The target is AcpXL, a bacterial acyl carrier protein. The site is a mostly helical surface with adjoining loops, where hydrophobic side chains lie among charged ones, most of them acidic.

Target sequence: MVNRDAVMEYILSCLRETLENGPEVKPDSDLVNDLGLESIRVLDLLMKLEDEFDISIPINILLDVRTPEQLLNALIPHLEKAHGTL

The binder is an antibody Fv, which starts as: VH: EVQLVESGGGLVQPGGSLRLSCAASGFTFSDYDMNWVRQAPGKGLEWVGEISSKAFSYTTHYAESVKGRFTISRDDSKNSLYLQMNSLKTEDTAVYYCARLDLIMTPDRYKLFGFDPWGQGTTVTVSS VL: DIVMTQTPLSLSVTPGQPASISCKSSQSFSKKQSKLLLNWVLQKPGQSPQRLIYELSKRASGVPDRFSGSGSGTDFTLKISRVEAEDVGVYYCMQFWSGKTFGQGTKLEIK

This is the structural model for those sequences.
Amino acid sequence: MVNRDAVMEYILSCLRETLENGPEVKPDSDLVNDLGLESIRVLDLLMKLEDEFDISIPINILLDVRTPEQLLNALIPHLEKAHGTL
Amino acid sequence: EVQLVESGGGLVQPGGSLRLSCAASGFTFSDYDMNWVRQAPGKGLEWVGEISSKAFSYTTHYAESVKGRFTISRDDSKNSLYLQMNSLKTEDTAVYYCARLDLIMTPDRYKLFGFDPWGQGTTVTVSS
Amino acid sequence: DIVMTQTPLSLSVTPGQPASISCKSSQSFSKKQSKLLLNWVLQKPGQSPQRLIYELSKRASGVPDRFSGSGSGTDFTLKISRVEAEDVGVYYCMQFWSGKTFGQGTKLEIK
């Protein structure tokens, strides 16, 4: 069953793998200013999320997303469309 | 027609500074990540750095060889990309190209077409 | 940094004959990453670089169908089925996964 905690842990684990020897990754870490993510790395994260949770993610959700927590919140409508209420 | 035109190259002494410009036309400049790539005489291509689009908050990333010395900026209202080069070294001698990351984002997915277009290049010579 | 290693660094080919250029990455890419993040770039004599192959195997606009790209993991290949005089130049593989790095280039000449 897909739930908020499982999705958050997946997001954080993907970011930690991508950043390898990078800064600590927290739900409130700024993806750009704290973590230094390149745009292609962010797109790869979205692609991993699409595959893991079998959803389609419009890229324009990133216009207002700066943190893993904000990313999760932006994904909620798409996750609920695919998997029901989280 | 989608075009990029670099300018500002020239001769400069080691330790000097130089600012390159890249004028863009034929596309919505603010939608695209922009890149600098250089080519030393008789050598291959080396990525210098990038500045992301508005959607990715205009962040910059640099090759380790130039980090701390080079600064990339953009002015979307002027369709222009800039490279400020400080503390120049003889190893920085190269033709400098700007390149658009041709990345198209749709509600369905993204498609990465690589660098297109490339500018004609501008030559920077760092020599005593 | 991911190192992209090309072989050969120079290639001299009789017109009409095939050519093959190898590109090996210092780190393995997943199948999905390879298809998204591996490009080939051509620089003809006296010209700026130009896009040749994107997404591992897809030809850019105007690129003849004699060009093909393939590969997986660490091993990638650009093939030209029948080399023509207009194909002379330096061919670079490139990755977008960790930084942006090019191979050293392979200079193609006509024998």
């Amino acid at each position: 069953m897909v739930n908020r905690d499982a999705v958050m842990e997946y997001i954080l684990s993907c970011l930690r793998e991508t950043l390898e020897n990078g800064p600590e990754v927290k739900p409130d870490s700024d993806l750009v200013n704290d973590l230094g993510l390149e745009s292609i790395r962010v797109l790869d994260l979205l692609m991993k999320l699409e595959d893991e949770f079998d959803i389609s993610i419009p890229i324009n959700i990133l216009l207002d997303v700066r943190t893993p927590e904000q990313l999760l919140n932006a994904l909620i409508p798409h996750l609920e469309k695919a998997h029901g209420t989280l | 027609e989608v075009q990029l035109v670099e300018s500002g190259g020239g001769l400069v002494q080691p330790g000097g500074s130089l600012r390159l410009s890249c004028a863009a036309s034929g596309f919505t400049f603010s939608d695209y990540d922009m890149n600098w790539v250089r080519q030393a005489p008789g050598k291959g291509l080396e990525w210098v750095g990038e500045i992301s689009s508005k959607a990715f908050s205009y962040t910059t990333h640099y090759a380790e060889s130039v980090k701390g010395r080079f600064t990339i900026s953009r002015d979307d209202s002027k369709n222009s990309l800039y490279l400020q080069m400080n503390s120049l070294k003889t190893e920085d001698t190269a033709v400098y190209y700007c390149a658009r990351l041709d990345l198209i984002m749709t509600p369905d997915r993204y498609k990465l077409f690589g660098f297109d277009p490339w500018g004609q290049g501008t030559t920077v010579t760092v020599s005593s | 940094d991911i190192v992209m290693t090309q072989t050969p660094l120079s290639l001299s080919v009789t017109p009409g004959q095939p050519a093959s250029i190898s590109c090996k990455s210092s780190q393995s890419f997943s199948k999905k990453q390879s298809k998204l993040l591996l490009n080939w770039v051509l620089q003809k004599p006296g010209q700026s670089p130009q896009r040749l192959i994107y997404e591992l195997s897809k030809r850019a606009s105007g690129v003849p169908d004699r060009f093909s790209g393939s590969g997986s993991g660490t091993d990638f290949t650009l093939k030209i089925s029948r080399v023509e005089a207009e194909d002379v130049g330096v061919y670079y593989c490139m990755q977008f996964w960790s930084g942006k790095t090019f191979g050293q280039g392979t200079k193609l000449e006509i024998k």

Binder residues are marked HC for the heavy chain or LC for the light chain, and unmarked residues belong to the target. Numbering is sequential along each chain. All structures and changes in binding here are computational predictions, not measurements. Each mutant is made from the baseline, the best design so far, and compared with it.

## HC Glu50Arg and HC Tyr110Val

HC Glu50 in CDR-H2 sits near the like-charged Glu38, and HC Tyr110 in CDR-H3 rests against Leu43 and Met47. Changing them to arginine and valine is predicted to be harmful, so the baseline stands. The mutant has no reliable modelled pose, which leaves no contacts to explain the result or assign blame.

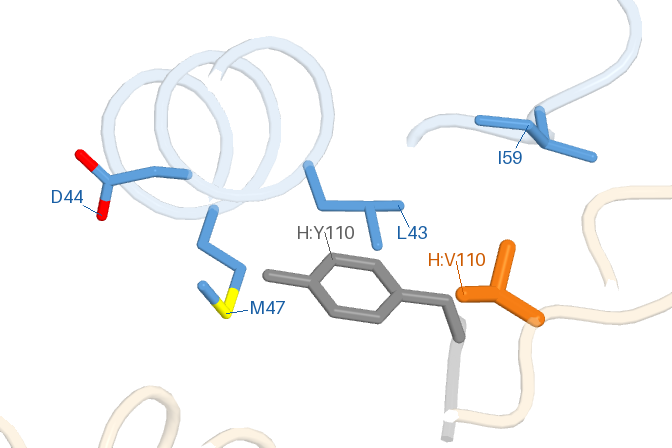
HC Tyr110Val, with the old side chain gray, the new one orange, and target Leu43, Asp44, Met47 and Ile59 blue. Dashes in these pictures mark polar contacts in a single prediction; the description keeps to bonds found in a majority of the models.

## LC Trp97Phe

LC Trp97 in CDR-L3 lies against Arg41 and hydrogen-bonds to it through the binder's backbone. Phenylalanine here is predicted to be harmless, but brings no gain and is not kept. The pose shifts and the smaller ring meets Asp44. The backbone bond survives, suggesting that the indole itself is dispensable.

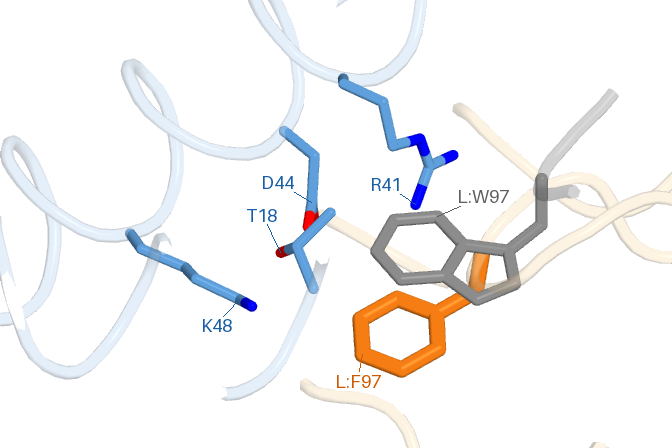
LC Trp97Phe beside target Thr18, Arg41, Asp44 and Lys48.

## HC Ala55Val and LC Ser98Pro

HC Ala55 in CDR-H2 grazes Leu62 and Leu63, while LC Ser98 in CDR-L3 hydrogen-bonds to Arg41. Valine and proline in their places are predicted to be harmless, and the baseline is unchanged. Neither new residue holds a steady contact in the shifted pose, so the serine's hydrogen bond is probably not essential.

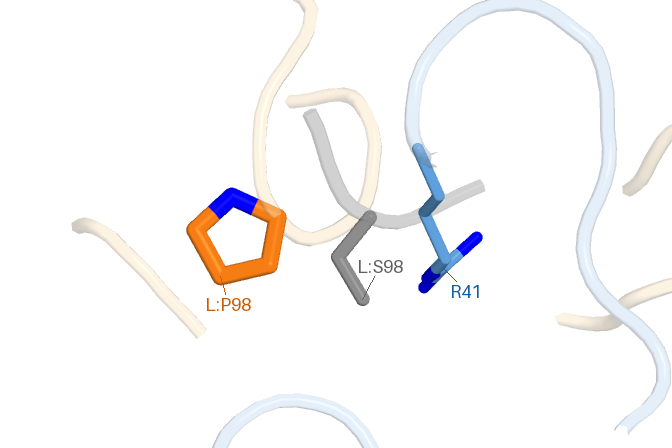
LC Ser98Pro next to target Arg41.

## HC Leu103Tyr

HC Leu103 in CDR-H3, which contacts Leu43, becomes tyrosine. The predicted effect is neutral, and leucine stays. The tyrosine only brushes Ile59, but HC Phe56 gains contact with Ile59 and LC Leu37 with Ile40, which may offset the lost packing.

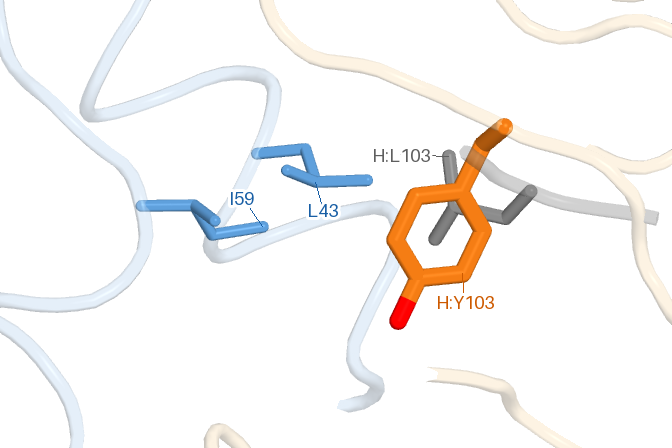
HC Leu103Tyr with target Leu43 and Ile59.

## HC Tyr110Asn

HC Tyr110, lying across Leu43 and Met47, is replaced by the small, polar asparagine. This is predicted to be harmless, though it is not adopted. Asparagine still touches Leu43, and LC Leu36 joins it there as the pose moves. An aromatic ring therefore seems optional here, at least in this baseline.

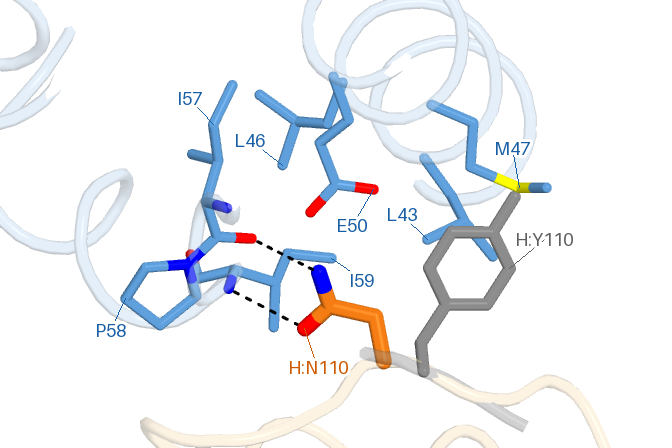
HC Tyr110Asn facing target residues including Leu43, Met47 and Ile59.

## LC Lys100Tyr

LC Lys100 in CDR-L3 makes only glancing contact with Glu38 and Ile40. Tyrosine at this position is predicted to be harmful and is dropped. It hydrogen-bonds to Glu38 and leans on Ile40, but the pose shifts and HC Phe56 leaves Val42, Leu43 and Leu62. That loss, or the removal of a positive charge near Glu38, may outweigh the new contacts.

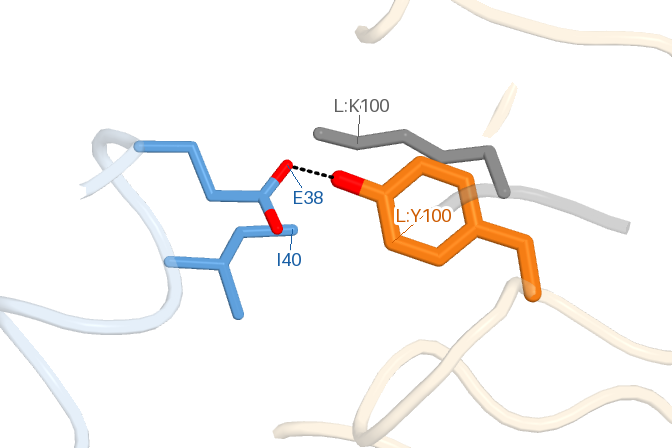
LC Lys100Tyr near target Glu38 and Ile40.

## HC Pro107Ile

HC Pro107 in CDR-H3 has no persistent contact with the target. Swapping it for isoleucine is predicted to be harmless, leaving the baseline as it is. Isoleucine makes no lasting contact either, so the extra hydrophobic surface apparently finds nothing to cover.

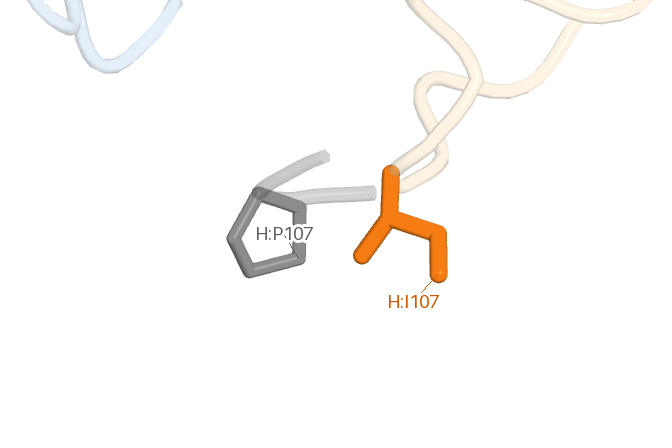
HC Pro107Ile, with the old binder overlaid on the new pose and no target residue close enough to draw.

## HC Pro107Glu and LC Trp97Leu

HC Pro107, still free of the target, becomes glutamate, and LC Trp97, which lies against Arg41 and bonds to it through its backbone, becomes leucine. Together they are predicted to be very helpful, and both enter the baseline.

The pose shifts, and HC Glu107 forms a backbone-to-backbone hydrogen bond with Asn60. LC Leu97 keeps the bond to Arg41 without the packing, and LC Lys32 gains a salt bridge to target Glu50. HC Phe56 trades Leu43 and Leu62 for Glu38. Removing proline frees a backbone amide, but isoleucine did that too without benefit. Glutamate may suit the loop better, or the smaller leucine may let the Fv settle differently; neither mutation can be credited alone.

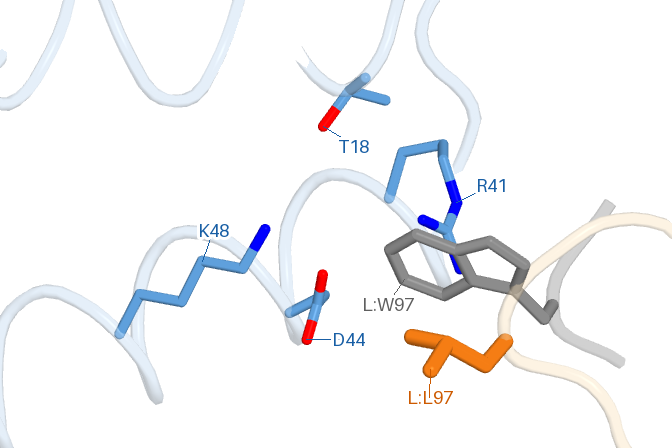
LC Trp97Leu among target Thr18, Arg41, Asp44 and Lys48.

## LC Phe96Tyr and LC Ser98Asp

In CDR-L3, LC Phe96 contacts Ile40 and makes a backbone hydrogen bond to Arg41, which LC Ser98 now only skims. Introducing tyrosine and aspartate is predicted to be harmful, so neither is kept. The aspartate forms a salt bridge with Arg41, while the tyrosine stays on Ile40 but loses the backbone bond. The new charge pair may be poor compensation for that bond, or for bringing a hydroxyl into hydrophobic surroundings.

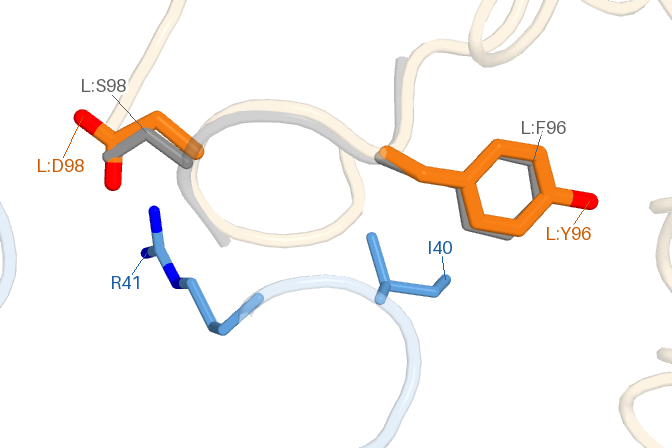
LC Phe96Tyr and LC Ser98Asp with target Ile40 and Arg41.

## HC Asp33Ser and HC Leu101Met

HC Asp33 in CDR-H1 hydrogen-bonds to Ser39 but lies close to the acidic Glu38, and HC Leu101 in CDR-H3 presses on Ile40. The mutant carrying serine and methionine is predicted to be harmful and is set aside. Serine loses hold of the target. Methionine still meets Ile40, but LC Phe96 no longer does, and HC Leu103 and HC Met105 come away from Leu43 and Ile59. Disturbed hydrophobic packing is a plausible cause, though either mutation could be responsible.

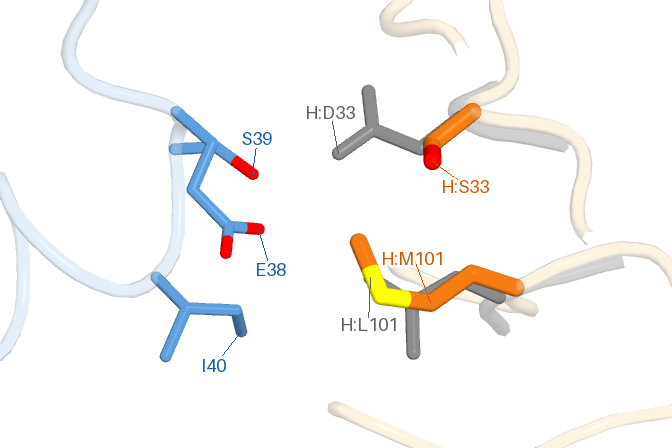
HC Leu101Met and HC Asp33Ser beside target Glu38, Ser39 and Ile40.

## LC Lys32Arg

LC Lys32 in CDR-L1 lies along Met47 and Asp51 and forms salt bridges with target Glu50 and Asp51. Arginine here is predicted to be harmful, and lysine remains. Arginine has the same partners, so the contacts do not explain the difference.

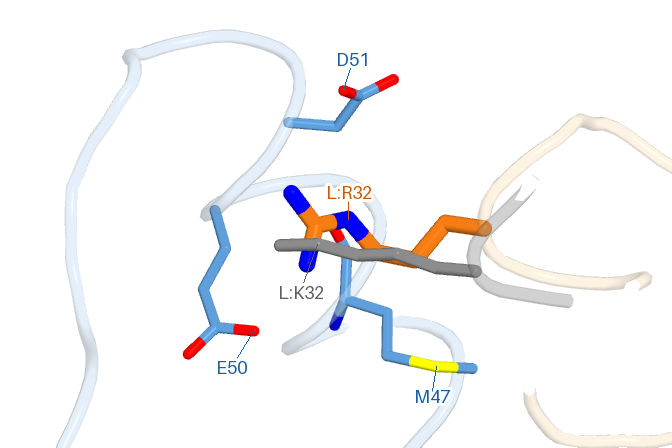
LC Lys32Arg against target Met47, Glu50 and Asp51.

## HC Phe56Trp

HC Phe56 in CDR-H2 now rests on Glu38 and Ser39. Enlarging it to tryptophan is predicted to be helpful, and this mutant becomes the baseline. The indole keeps those contacts and extends to Val32 and Val42, probably burying more hydrophobic surface. Elsewhere, HC Leu112 regains the contact with Ile40 it had at the start, while HC Asp33 gives up its hydrogen bond to Ser39.

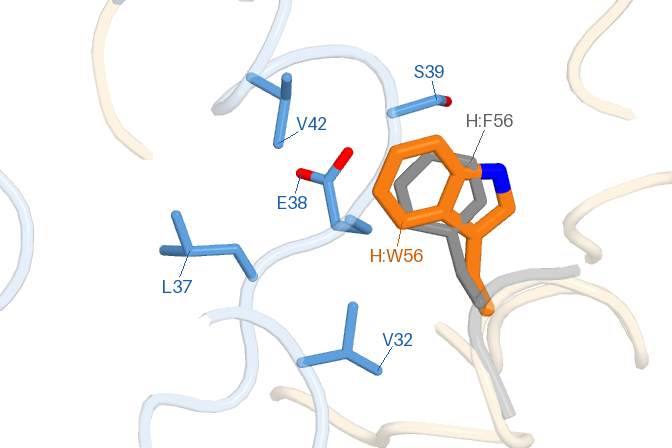
HC Phe56Trp with target Val32, Leu37, Glu38, Ser39 and Val42.

## HC Arg109Ile

HC Arg109 in CDR-H3, just within reach of Ile59, is changed to isoleucine. The mutation is predicted to be harmless and is not carried forward. Isoleucine is equally marginal to Ile59, suggesting that neither side chain contributes much.

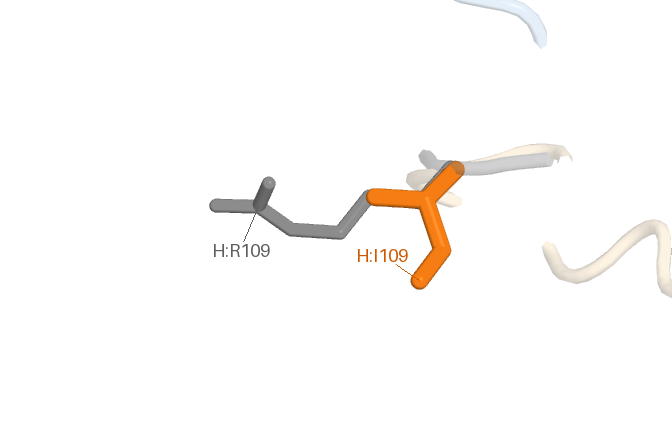
HC Arg109Ile, with no target residue near enough to be drawn.

## LC Ser98Arg

LC Ser98, at the fringe of Arg41, becomes arginine. The prediction is neutral, so serine stays. Arginine reaches Glu17 and Glu20 and forms salt bridges, but such pairs at the edge of an interface may only repay the cost of shedding water and ordering a long side chain.

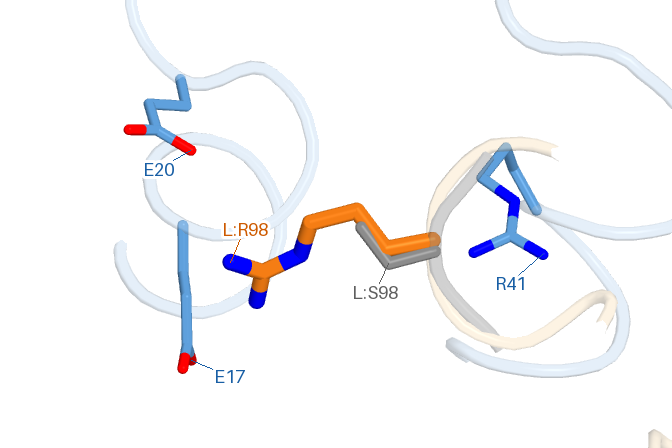
LC Ser98Arg near target Glu17, Glu20 and Arg41.

## HC Thr59Ile and LC Leu97Ile

HC Thr59 in CDR-H2 touches Gly36, and LC Leu97 holds its backbone bond to Arg41. Isoleucine at both positions is predicted to be harmful, and the baseline holds. HC Ile59 adds contact with Val32 and LC Ile97 retains the bond, but HC Leu112 comes off Ile40. That loss may be the cost, although it cannot be traced to one mutation.

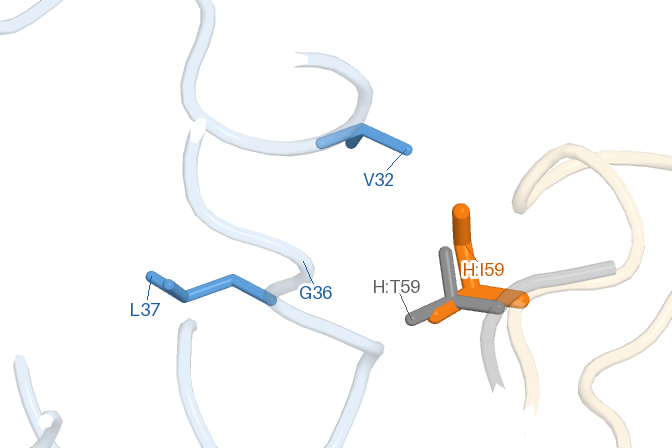
HC Thr59Ile beside target Val32, Gly36 and Leu37.

## HC Leu112Val

HC Leu112 in CDR-H3 sits against Ile40. Shortening it to valine is predicted to be very harmful, so leucine is retained. Valine scarcely reaches Ile40, and although LC Leu37 gains contact there, LC Phe96 loses its backbone bond to Arg41. Leucine's length probably supports both the packing around Ile40 and the seating of CDR-L3.

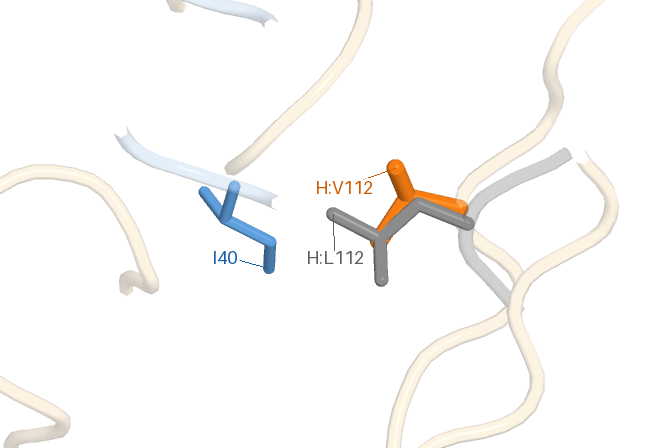
HC Leu112Val next to target Ile40.

## The final design and what the target favors

The best design carries HC Phe56Trp, HC Pro107Glu and LC Trp97Leu. Its interface is modelled with confidence, and its predicted binding is far better than that of the start.

Final sequence: VH: EVQLVESGGGLVQPGGSLRLSCAASGFTFSDYDMNWVRQAPGKGLEWVGEISSKAWSYTTHYAESVKGRFTISRDDSKNSLYLQMNSLKTEDTAVYYCARLDLIMTEDRYKLFGFDPWGQGTTVTVSS VL: DIVMTQTPLSLSVTPGQPASISCKSSQSFSKKQSKLLLNWVLQKPGQSPQRLIYELSKRASGVPDRFSGSGSGTDFTLKISRVEAEDVGVYYCMQFLSGKTFGQGTKLEIK

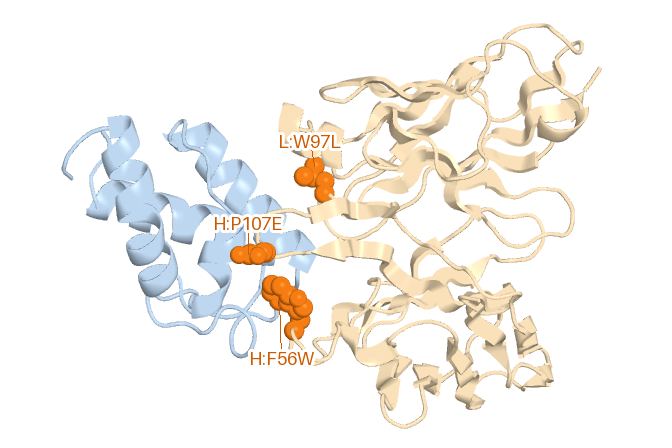
The whole final complex, with the target pale blue, the binder pale orange, and side chains that differ from the start as orange spheres.

The predictions favor a close hydrophobic fit around Ile40, supplied by HC Leu101, LC Phe96 and HC Leu112, and a large aromatic at HC 56 that spans Val32 to Val42. HC Met105 and HC Tyr110 cover Leu43 and Ile59, and LC Leu36 covers Met47.

The favored polar contacts include backbone hydrogen bonds from LC Phe96 and LC Leu97 to Arg41 and from HC Glu107 to Asn60, with that leucine and glutamate supported only as a pair. Lysine is preferred over arginine at LC 32, facing target Glu50 and Asp51, while LC Gln33 bonds to Asp44.

The predictions argue against shortening HC Leu112, placing tyrosine at LC 100, or making combined changes that loosen the packing on Ile40. Peripheral positions such as LC 98 and HC 109 tolerate some substitution without gain, and an added salt bridge or hydrogen bond does not by itself improve predicted binding.